# Design review: a nanobody against a HicA family toxin

## The starting interface

The starting design was a 122-residue nanobody (VHH) directed at a bacterial HicA family toxin from a type II toxin-antitoxin system. All structures and outcomes here were computed, and none was measured in an experiment.

Target sequence: MLERAQDHPSGVKFRELCALAECFGFFPVRQKGSHHIFKREGFQKLLNFQESGSMAKAYQVRQLLSALEELGVL

Starting nanobody, numbered sequentially along the chain: QVQLQESGGGLVQAGGSLRLSCAASGRTSGTLNYGWFRQAPGKEREFVAAVIVRDGSTYNADSVKGRFTISRDNAKNTVSLQMNSLKPEDTAVYYCAALTYDRSTRSLYAYWGQGTQVTVSS

This is the structural model for those sequences.
């Protein structure tokens, strides 16, 4: 099955967004209710993904993409 | 399209070792990393390990750190997971994943294999 993440919404499940973050070294450090907070060693920004239903929101995907661009892994 | 084929799963006693392999085929240009995930019955799929194609750096989930090692063989276009000191808690279906980026659409894609069962008995 082809699954995709992109800077436009639809088609990316929230669990897939979290898995993508982990594949690039962002690990969960805290969960406050529906908020999943990820940190990567050597990167100063946290990623805060609020779980709302089964799908990721476009801005969450954009947050991940921006972090990856800043890290230079794209 | 990237196609992924896992192999190497099976039944093993606690304390034992297994080596999983994942053969990647099809269009692999633009691949950013490879990963292993697992899903135990009644649980959500969880991250196990990843390797970044650009620089070869690796990441492991805390639960497997020191026991599992991900590696990539560019020549064979394969990704492997060496699993040592296996515990009953490691019992799950293990999935290989490939993550690609399309710059023209600024899109990330995940491709998944079908999974291979690992069962660790006491």
């Amino acid at each position: 099955m082809l699954e995709r993440a992109q800077d436009h919404p639809s088609g990316v499940k929230f669990r897939e967004l979290c898995a993508l973050a982990e594949c690039f070294g962002f690990f969960p450090v805290r969960q406050k209710g529906s908020h999943h907070i990820f940190k990567r060693e050597g990167f100063q920004k946290l990623l805060n993904f609020q779980e709302s239903g089964s799908m990721a929101k476009a801005y969450q995907v954009r947050q991940l993409l921006s972090a990856l661009e800043e890290l230079g892994v794209l | 399209q990237v196609q992924l084929q896992e192999s190497g799963g099976g039944l093993v006693q606690a304390g034992g070792s297994l080596r999983l392999s994942c053969a990647a085929s099809g269009r692999t240009s633009g691949t950013l990393n490879y990963g292993w995930f697992r899903q135990a019955p009644g649980k959500e799929r969880e991250f196990v390990a990843a390797v970044i194609v650009r620089d070869g750096s690796t990441y492991n989930a805390d639960s497997v750190k020191g026991r599992f090692t991900i590696s990539r063989d560019n020549a064979k276009n394969t990704v492997s997971l060496q699993m040592n000191s296996l515990k009953p808690e490691d019992t799950a279906v293990y999935y290989c994943a490939a993550l690609t980026y399309d710059r023209s659409t600024r899109s990330l894609y995940a491709y998944w294999g079908q999974g291979t069962q690992v069962t660790v008995s006491s």

The nanobody sat over the end of a target helix bearing A19, L20, C23 and F24. Its L32 and N33 (CDR1), F37 and F47 (framework), A50 and I52 (CDR2) and L99 (CDR3) surrounded this patch, with N33 hydrogen-bonded to the target's C23 backbone. Nearby, binder Y59 lay against target F24, G25 and F27 and hydrogen-bonded to R40.

CDR3 also reached the target's L65, E69 and terminal L74, and ran along its N-terminal segment, where binder L108 and A110 paired with the backbone of A5 and E3. Each candidate was made from the best design so far, called the template, and judged against it.

## CDR3 and CDR1 at the edges of the site

The R106Y candidate, mutated in CDR3, was predicted to lose affinity for the target. The arginine had formed salt bridges with target D7 and E69, whereas the tyrosine version had no reliable pose. A bulky, neutral ring may have suited this acidic spot poorly, but its contacts could not be assessed. The starting design remained the template.

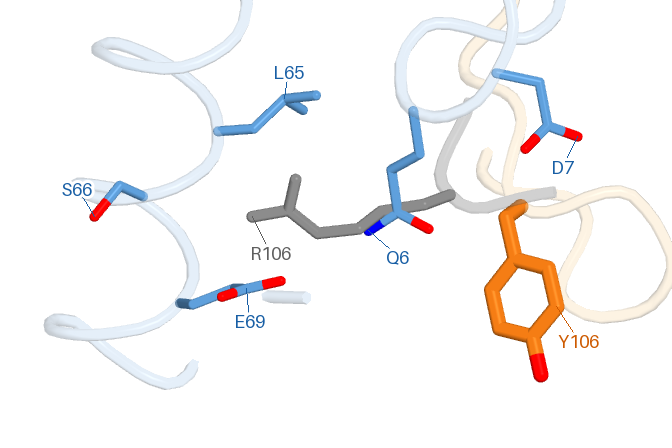
R106Y near target D7, L65 and E69, with the old side chain in gray, the new one in orange and target residues in blue. Dashes in these pictures mark polar contacts in a single prediction; the text counts only contacts that most of the models share.

Computationally, the binder carrying L32A in CDR1 bound favorably compared with the template. Alanine touched target F24 and L74 just as leucine had. Elsewhere, binder I52 reached target V73, while Y101 and R106 gained hydrogen bonds to target E69 and S66, respectively. The smaller side chain may have let neighboring loops settle closer. L32A was carried forward.

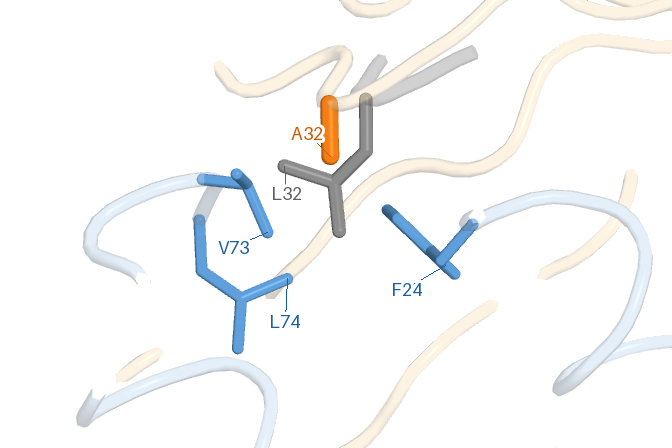
L32A beside target F24, V73 and L74.

The predicted effect of S107T in CDR3 was an improvement in binding. In the template, serine only grazed target A5 and Q6. Threonine rested against R4 and Q6 and hydrogen-bonded to Q6, and binder W112 gained a hydrogen bond to the target's L2 backbone. The extra methyl group plausibly gave more surface against this segment. S107T joined the template.

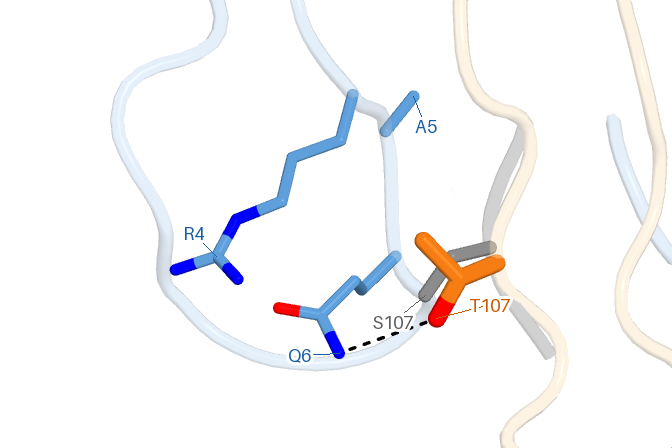
S107T beside target R4, A5 and Q6.

The candidate pairing Y101I with R106Y, both in CDR3, was predicted to be strongly affinity-lowering. Isoleucine kept the tyrosine's contact with target L74 and added L65, but could not hydrogen-bond to E69. Y106 lay against target L65, without the arginine's salt bridges to D7 and E69 or its hydrogen bond to S66. Removing both polar partners of E69 may have been costly, and R106Y had already fared poorly alone. The pair was rejected.

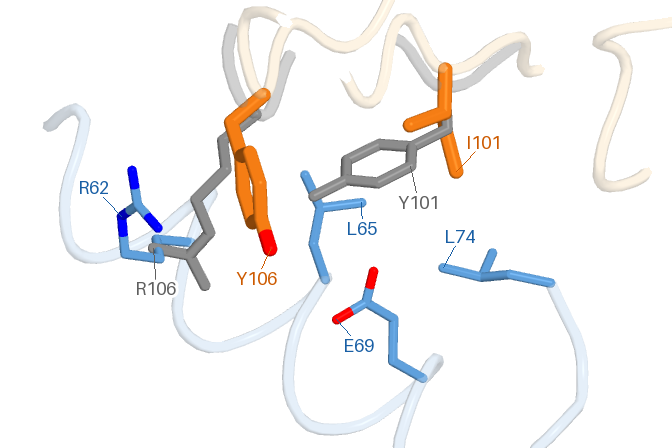
Y101I and R106Y near target R62, L65, E69 and L74, with the old binder laid onto the new pose.

## The C23 and F24 patch and its rim

A candidate combining N33S in CDR1, R54K in CDR2 and L99V in CDR3 was expected to gain affinity. Serine preserved the hydrogen bond to the target's C23 backbone and now lay against C23 as well as F24. Valine covered target L20, C23 and F24, as leucine had. Lysine traded the arginine's hydrogen bond to the target's G72 backbone for one to the L74 backbone, and touched V73.

Binder F37 also gained contact with target A19, while a salt bridge from binder E44 to target R15 disappeared. Smaller side chains at the center may have allowed a closer fit, though no mutation could be credited individually. All three entered the template.

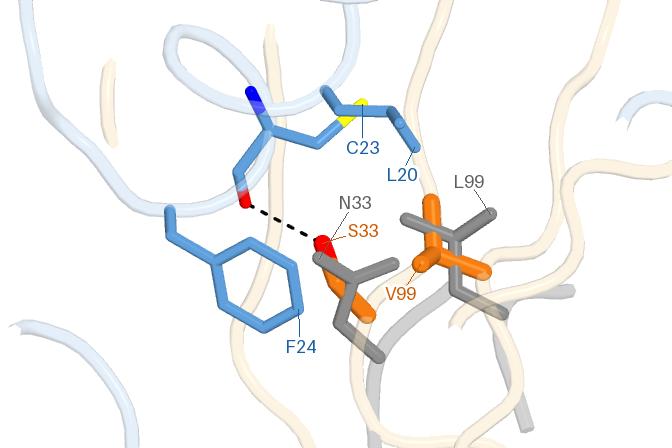
N33S and L99V against target L20, C23 and F24.

In the model, the binder carrying A32L, S33A and V99I compared unfavorably with the template. L32 added contact with target V73, and I99 touched the same residues as valine. A33, lacking a hydroxyl, lost the hydrogen bond to the target's C23 backbone. The pose shifted, and binder I52 and K54 both left target V73. Added bulk or the missing bond could have been responsible, and the template was kept.

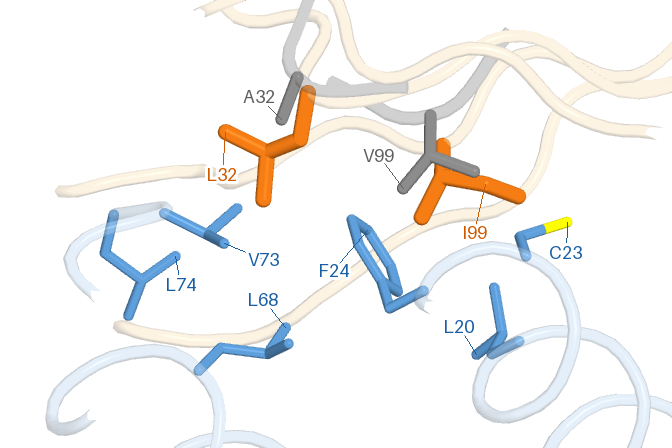
A32L and V99I near target L20, C23, F24, V73 and L74.

The computed effect of S33T, Y59R and R106G together was a reduction in binding. Threonine preserved the serine's contacts. In CDR2, R59 still lay on target G25 and F27, but lost the hydrogen bond to R40 and brought a like charge near it. Glycine gave up the arginine's interactions with target D7, S66 and E69 and only brushed L65. The lost polar contacts offered a plausible, unproven explanation, and none of the mutations was kept.

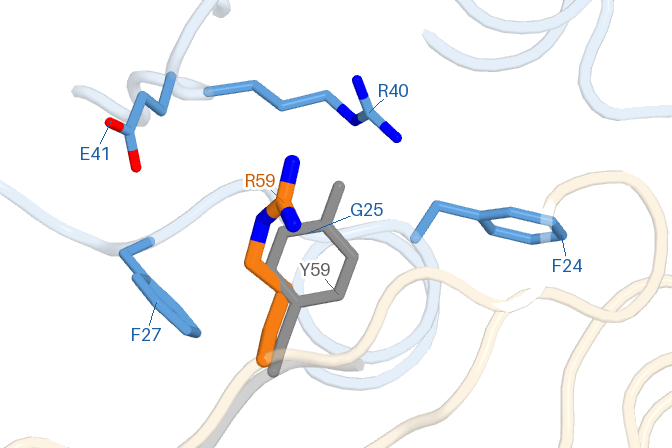
Y59R near target F24, G25, F27 and R40.

## The CDR3 loop and CDR2

Candidate T107I was predicted to be affinity-preserving. In this template, threonine lay against target R4 and Q6, and isoleucine retained only Q6. Binder W112 gained contact with target A19, while R106 lost its hydrogen bond to target S66. A hydroxyl at 107 therefore seemed dispensable, and the branched shape shared by both residues may have mattered more. T107 stayed.

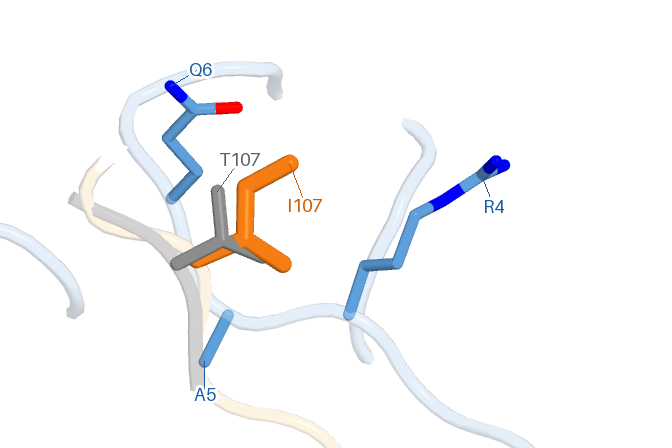
T107I beside target R4, A5 and Q6.

The S104A candidate was expected to keep the affinity of the template. Neither serine nor alanine made a lasting target contact from this CDR3 position, so removing the hydroxyl probably cost the interface nothing. Binder W112 again reached target A19, without evident benefit. The mutation was not adopted.

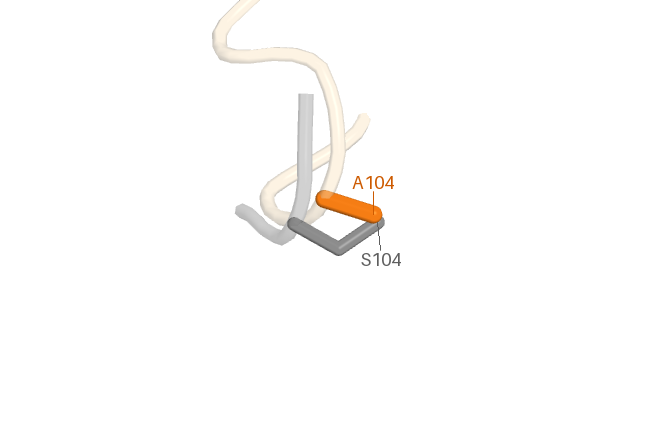
S104A, with no target residue close enough to be drawn.

Computationally, the binder carrying I52V in CDR2 and R103I in CDR3 bound comparably to the template. Valine kept the isoleucine's contacts with target F24 and V73. I103 lost the arginine's hydrogen bond to the target's L74 backbone and found no steady replacement. That peripheral bond apparently contributed little, unless the mutations offset each other. The template was unchanged.

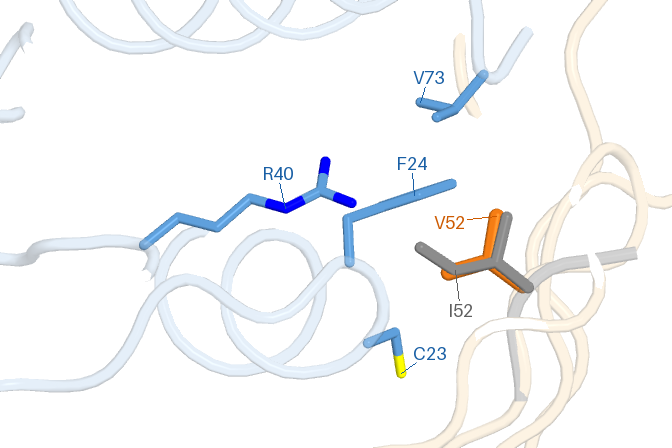
I52V near target C23, F24, R40 and V73.

## The central helix and the CDR3 contacts

The modelled effect of S33M, V99T and A110K was weaker binding. Methionine still touched target C23 and F24 but lost the serine's hydrogen bond. Threonine, close to valine in shape but polar, kept F24 and lost L20 and C23. K110 only skimmed the target's first residues, without the alanine's backbone pairing to E3. Each site thus gave something up, and the returning salt bridge from binder E44 to target R15 evidently did not compensate. The candidate was dropped.

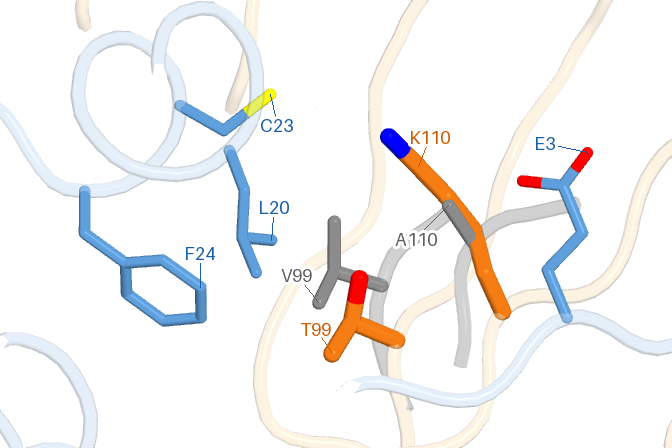
V99T and A110K near target E3, L20, C23 and F24.

The candidate with Y59F and V99S was predicted to be strongly affinity-lowering. No trustworthy pose emerged, so only the old contacts could inform an explanation. Phenylalanine lacked the hydroxyl that had bonded to target R40, and serine put a small polar group where valine had covered L20, C23 and F24. Either could have contributed, and neither was retained.

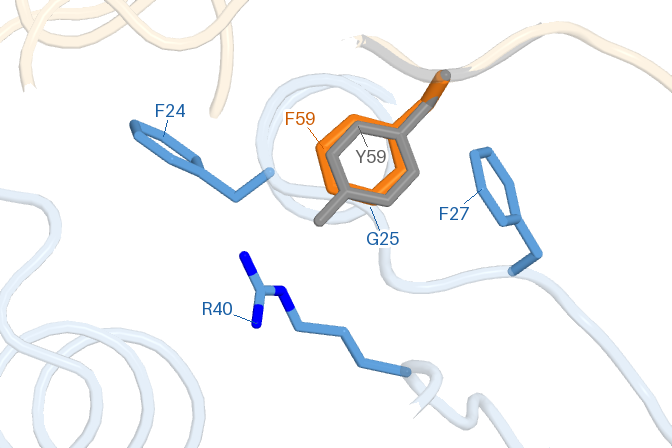
Y59F near target F24, G25, F27 and R40, with the variant laid onto the earlier design's pose.

The R106H candidate was expected to match the template's affinity. Histidine made only glancing contact with target L65 and E69, giving up the salt bridges to D7 and E69 and the hydrogen bond to S66. Those interactions therefore appeared nonessential in this template, which argued against blaming their loss alone for the tyrosine and glycine results. The contacts did not explain why histidine was tolerated. R106 stayed.

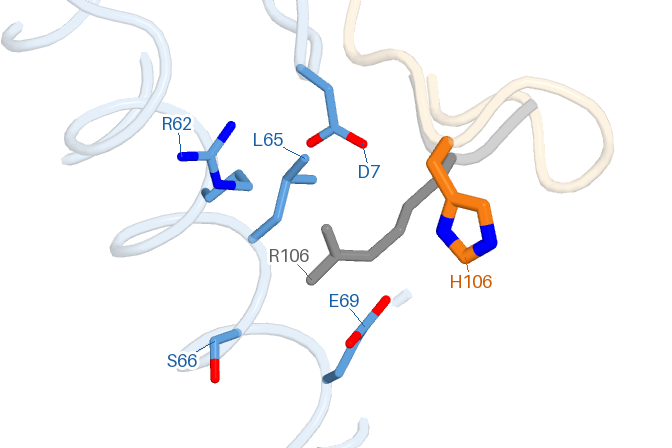
R106H near target D7, L65, S66 and E69.

In the calculations, the binder carrying S33K bound far less favorably than the template. Serine had fitted against target C23 and F24 and hydrogen-bonded to the C23 backbone, while the lysine version yielded no dependable pose. A long, charged side chain probably could not be accommodated against this nonpolar patch. As a lone mutation, it tied the predicted loss directly to position 33, and serine was kept.

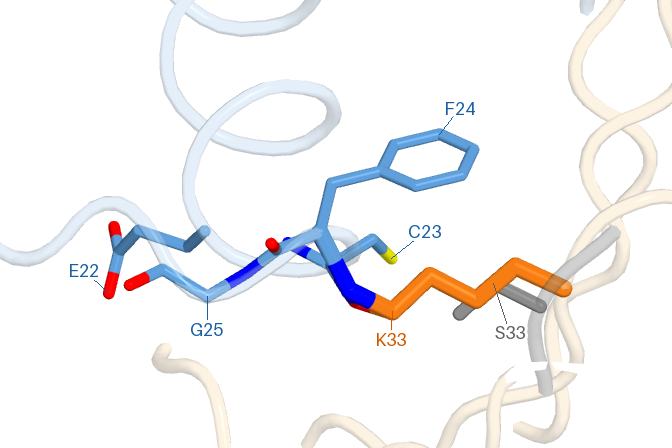
S33K beside target E22, C23, F24 and G25.

The predicted effect of L108K, Y109L and Y111N, all in CDR3, was a reduction in binding. K108 touched target L20 and L65, placing a charged residue among nonpolar ones, and lost the backbone pairing with A5. The tyrosines had rested on target L2, and Y109 on R4 too, but their replacements hardly reached the target. Binder A110 also lost its backbone pairing with target E3. CDR3 seemed to have loosened from the N-terminal segment, and the set was discarded.

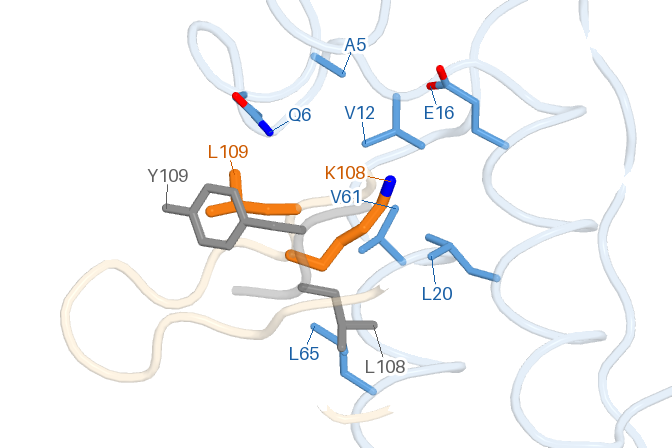
L108K and Y109L near target A5, Q6, L20 and L65.

## The L65 face and the residues around F24

The candidate combining Y101I and T105R in CDR3 was predicted to be affinity-enhancing. Isoleucine again exchanged the hydrogen bond to target E69 for contact with L65, while keeping L74. T105 had made no steady contact, and arginine only grazed target P9. The pose shifted, bringing binder L108 onto target L20 and L64 and W112 onto A19. Binder A32 left target L74, T107 left Q6, and R106 lost its salt bridge to D7.

Broader nonpolar contact may have outweighed those losses, but neither mutation was tested alone. Y101I had also appeared in a much poorer candidate with R106Y, so its value may have depended on context. Both Y101I and T105R entered the template.

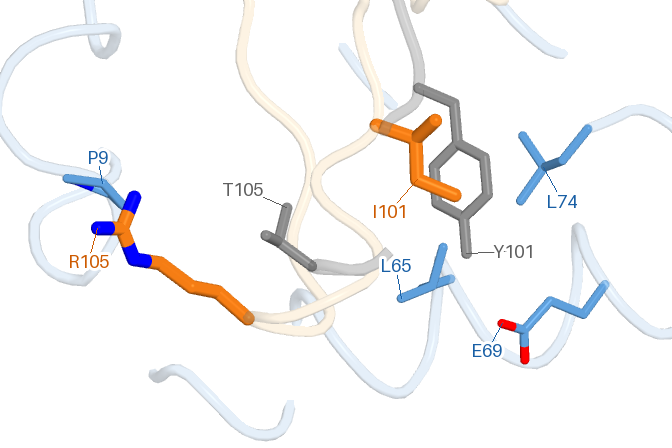
Y101I and T105R near target P9, L65, E69 and L74.

The candidate with S33L and Y109M was expected to lose much affinity. Leucine touched target C23 and F24 but could not make the serine's hydrogen bond, while methionine kept the tyrosine's contact with target Q6. Binder V99 lost target C23 and W112 lost A19. Crowding at 33 would fit the earlier methionine and lysine results, although Y109M could not be cleared. Neither was adopted.

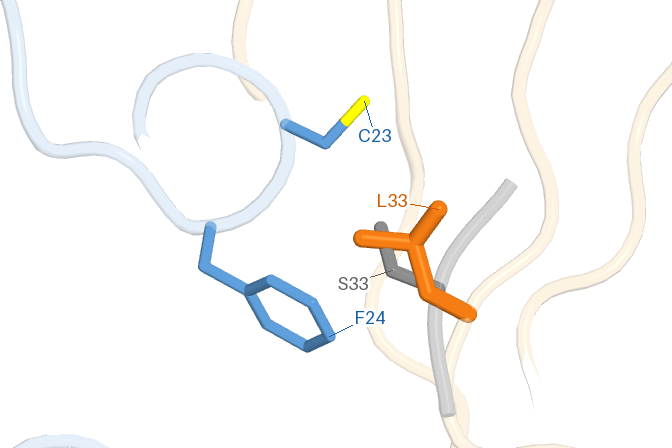
S33L against target C23 and F24.

Computationally, the binder carrying S33T, I52F and Y59L bound unfavorably compared with the template. This time threonine lost the hydrogen bond to the target's C23 backbone and touched only F24. F52 reached no further than the isoleucine's partners, target F24 and V73. L59 lay on target F24 and G25, giving up F27 and the hydrogen bond to R40. The lost hydrogen bonds may have contributed, and the template stood.

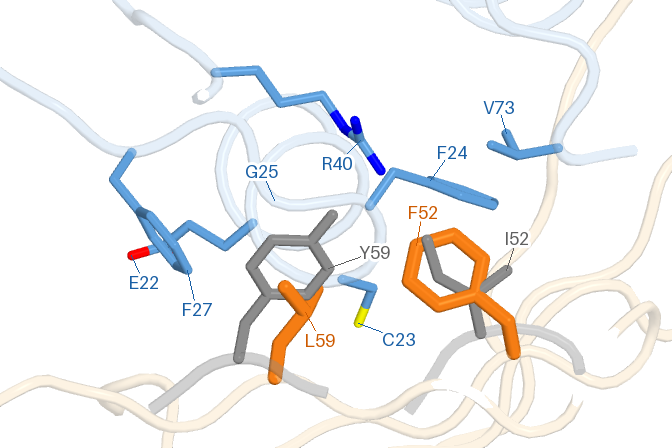
I52F and Y59L near target F24, G25, F27, R40 and V73.

The modelled effect of Y111L on binding was neutral. Tyrosine had touched target Q6 in the shifted pose, whereas leucine made no lasting contact, and binder L108 lost target L65. The ring at 111 apparently added little in this pose. The mutation was not carried forward.

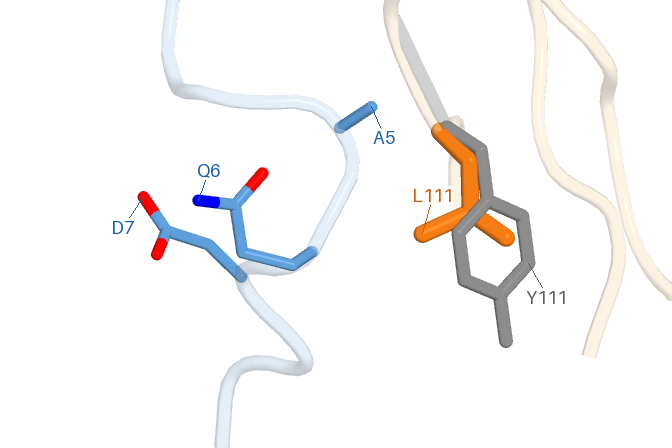
Y111L near target A5, Q6 and D7.

## The resulting design

The best design overall carried L32A, N33S, R54K, L99V, Y101I, T105R and S107T. It was predicted to bind far better than the starting nanobody, with a confidently modelled interface.

Final sequence: QVQLQESGGGLVQAGGSLRLSCAASGRTSGTASYGWFRQAPGKEREFVAAVIVKDGSTYNADSVKGRFTISRDNAKNTVSLQMNSLKPEDTAVYYCAAVTIDRSRRTLYAYWGQGTQVTVSS

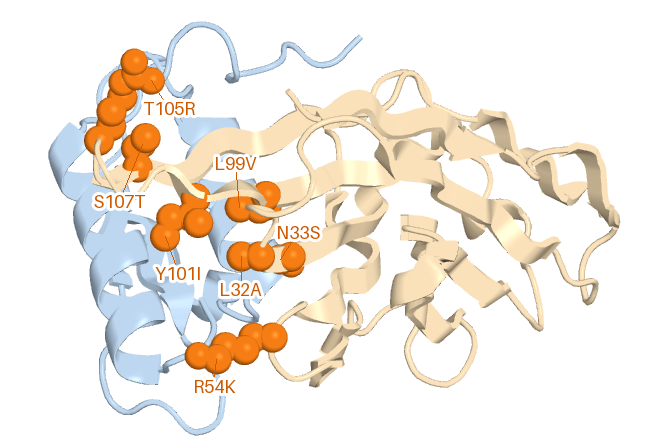
The whole final complex, with the target in pale blue, the binder in pale orange and side chains that differ from the start as orange spheres.

## What the target wanted from a binder

The predictions favored a compact fit around target L20, C23 and F24. On the binder, that meant alanine at 32, a serine at 33 hydrogen-bonded to the C23 backbone, and nonpolar valine at 99, flanked by F37, F47, A50 and isoleucine or valine at 52. Every candidate that replaced S33, V99 or Y59 was predicted to bind worse, though only S33K was isolated. At 59, the favored tyrosine offered both a ring for target F27 and a hydroxyl for R40.

Beyond that center, the best model used nonpolar I101 and L108 against target L65 and its neighbors, K54 against V73 and L74, and R106 near S66 and E69. Histidine was tolerated at 106, and branched threonine or isoleucine at 107. Positions 103, 104 and 111 accepted the replacements tried with little predicted change.

The predictions argued against long or bulky residues at 33 and tyrosine at 106 and, less directly, against polar residues at 99, loss of the Y59 hydroxyl, and changing 108, 109 and 111 together.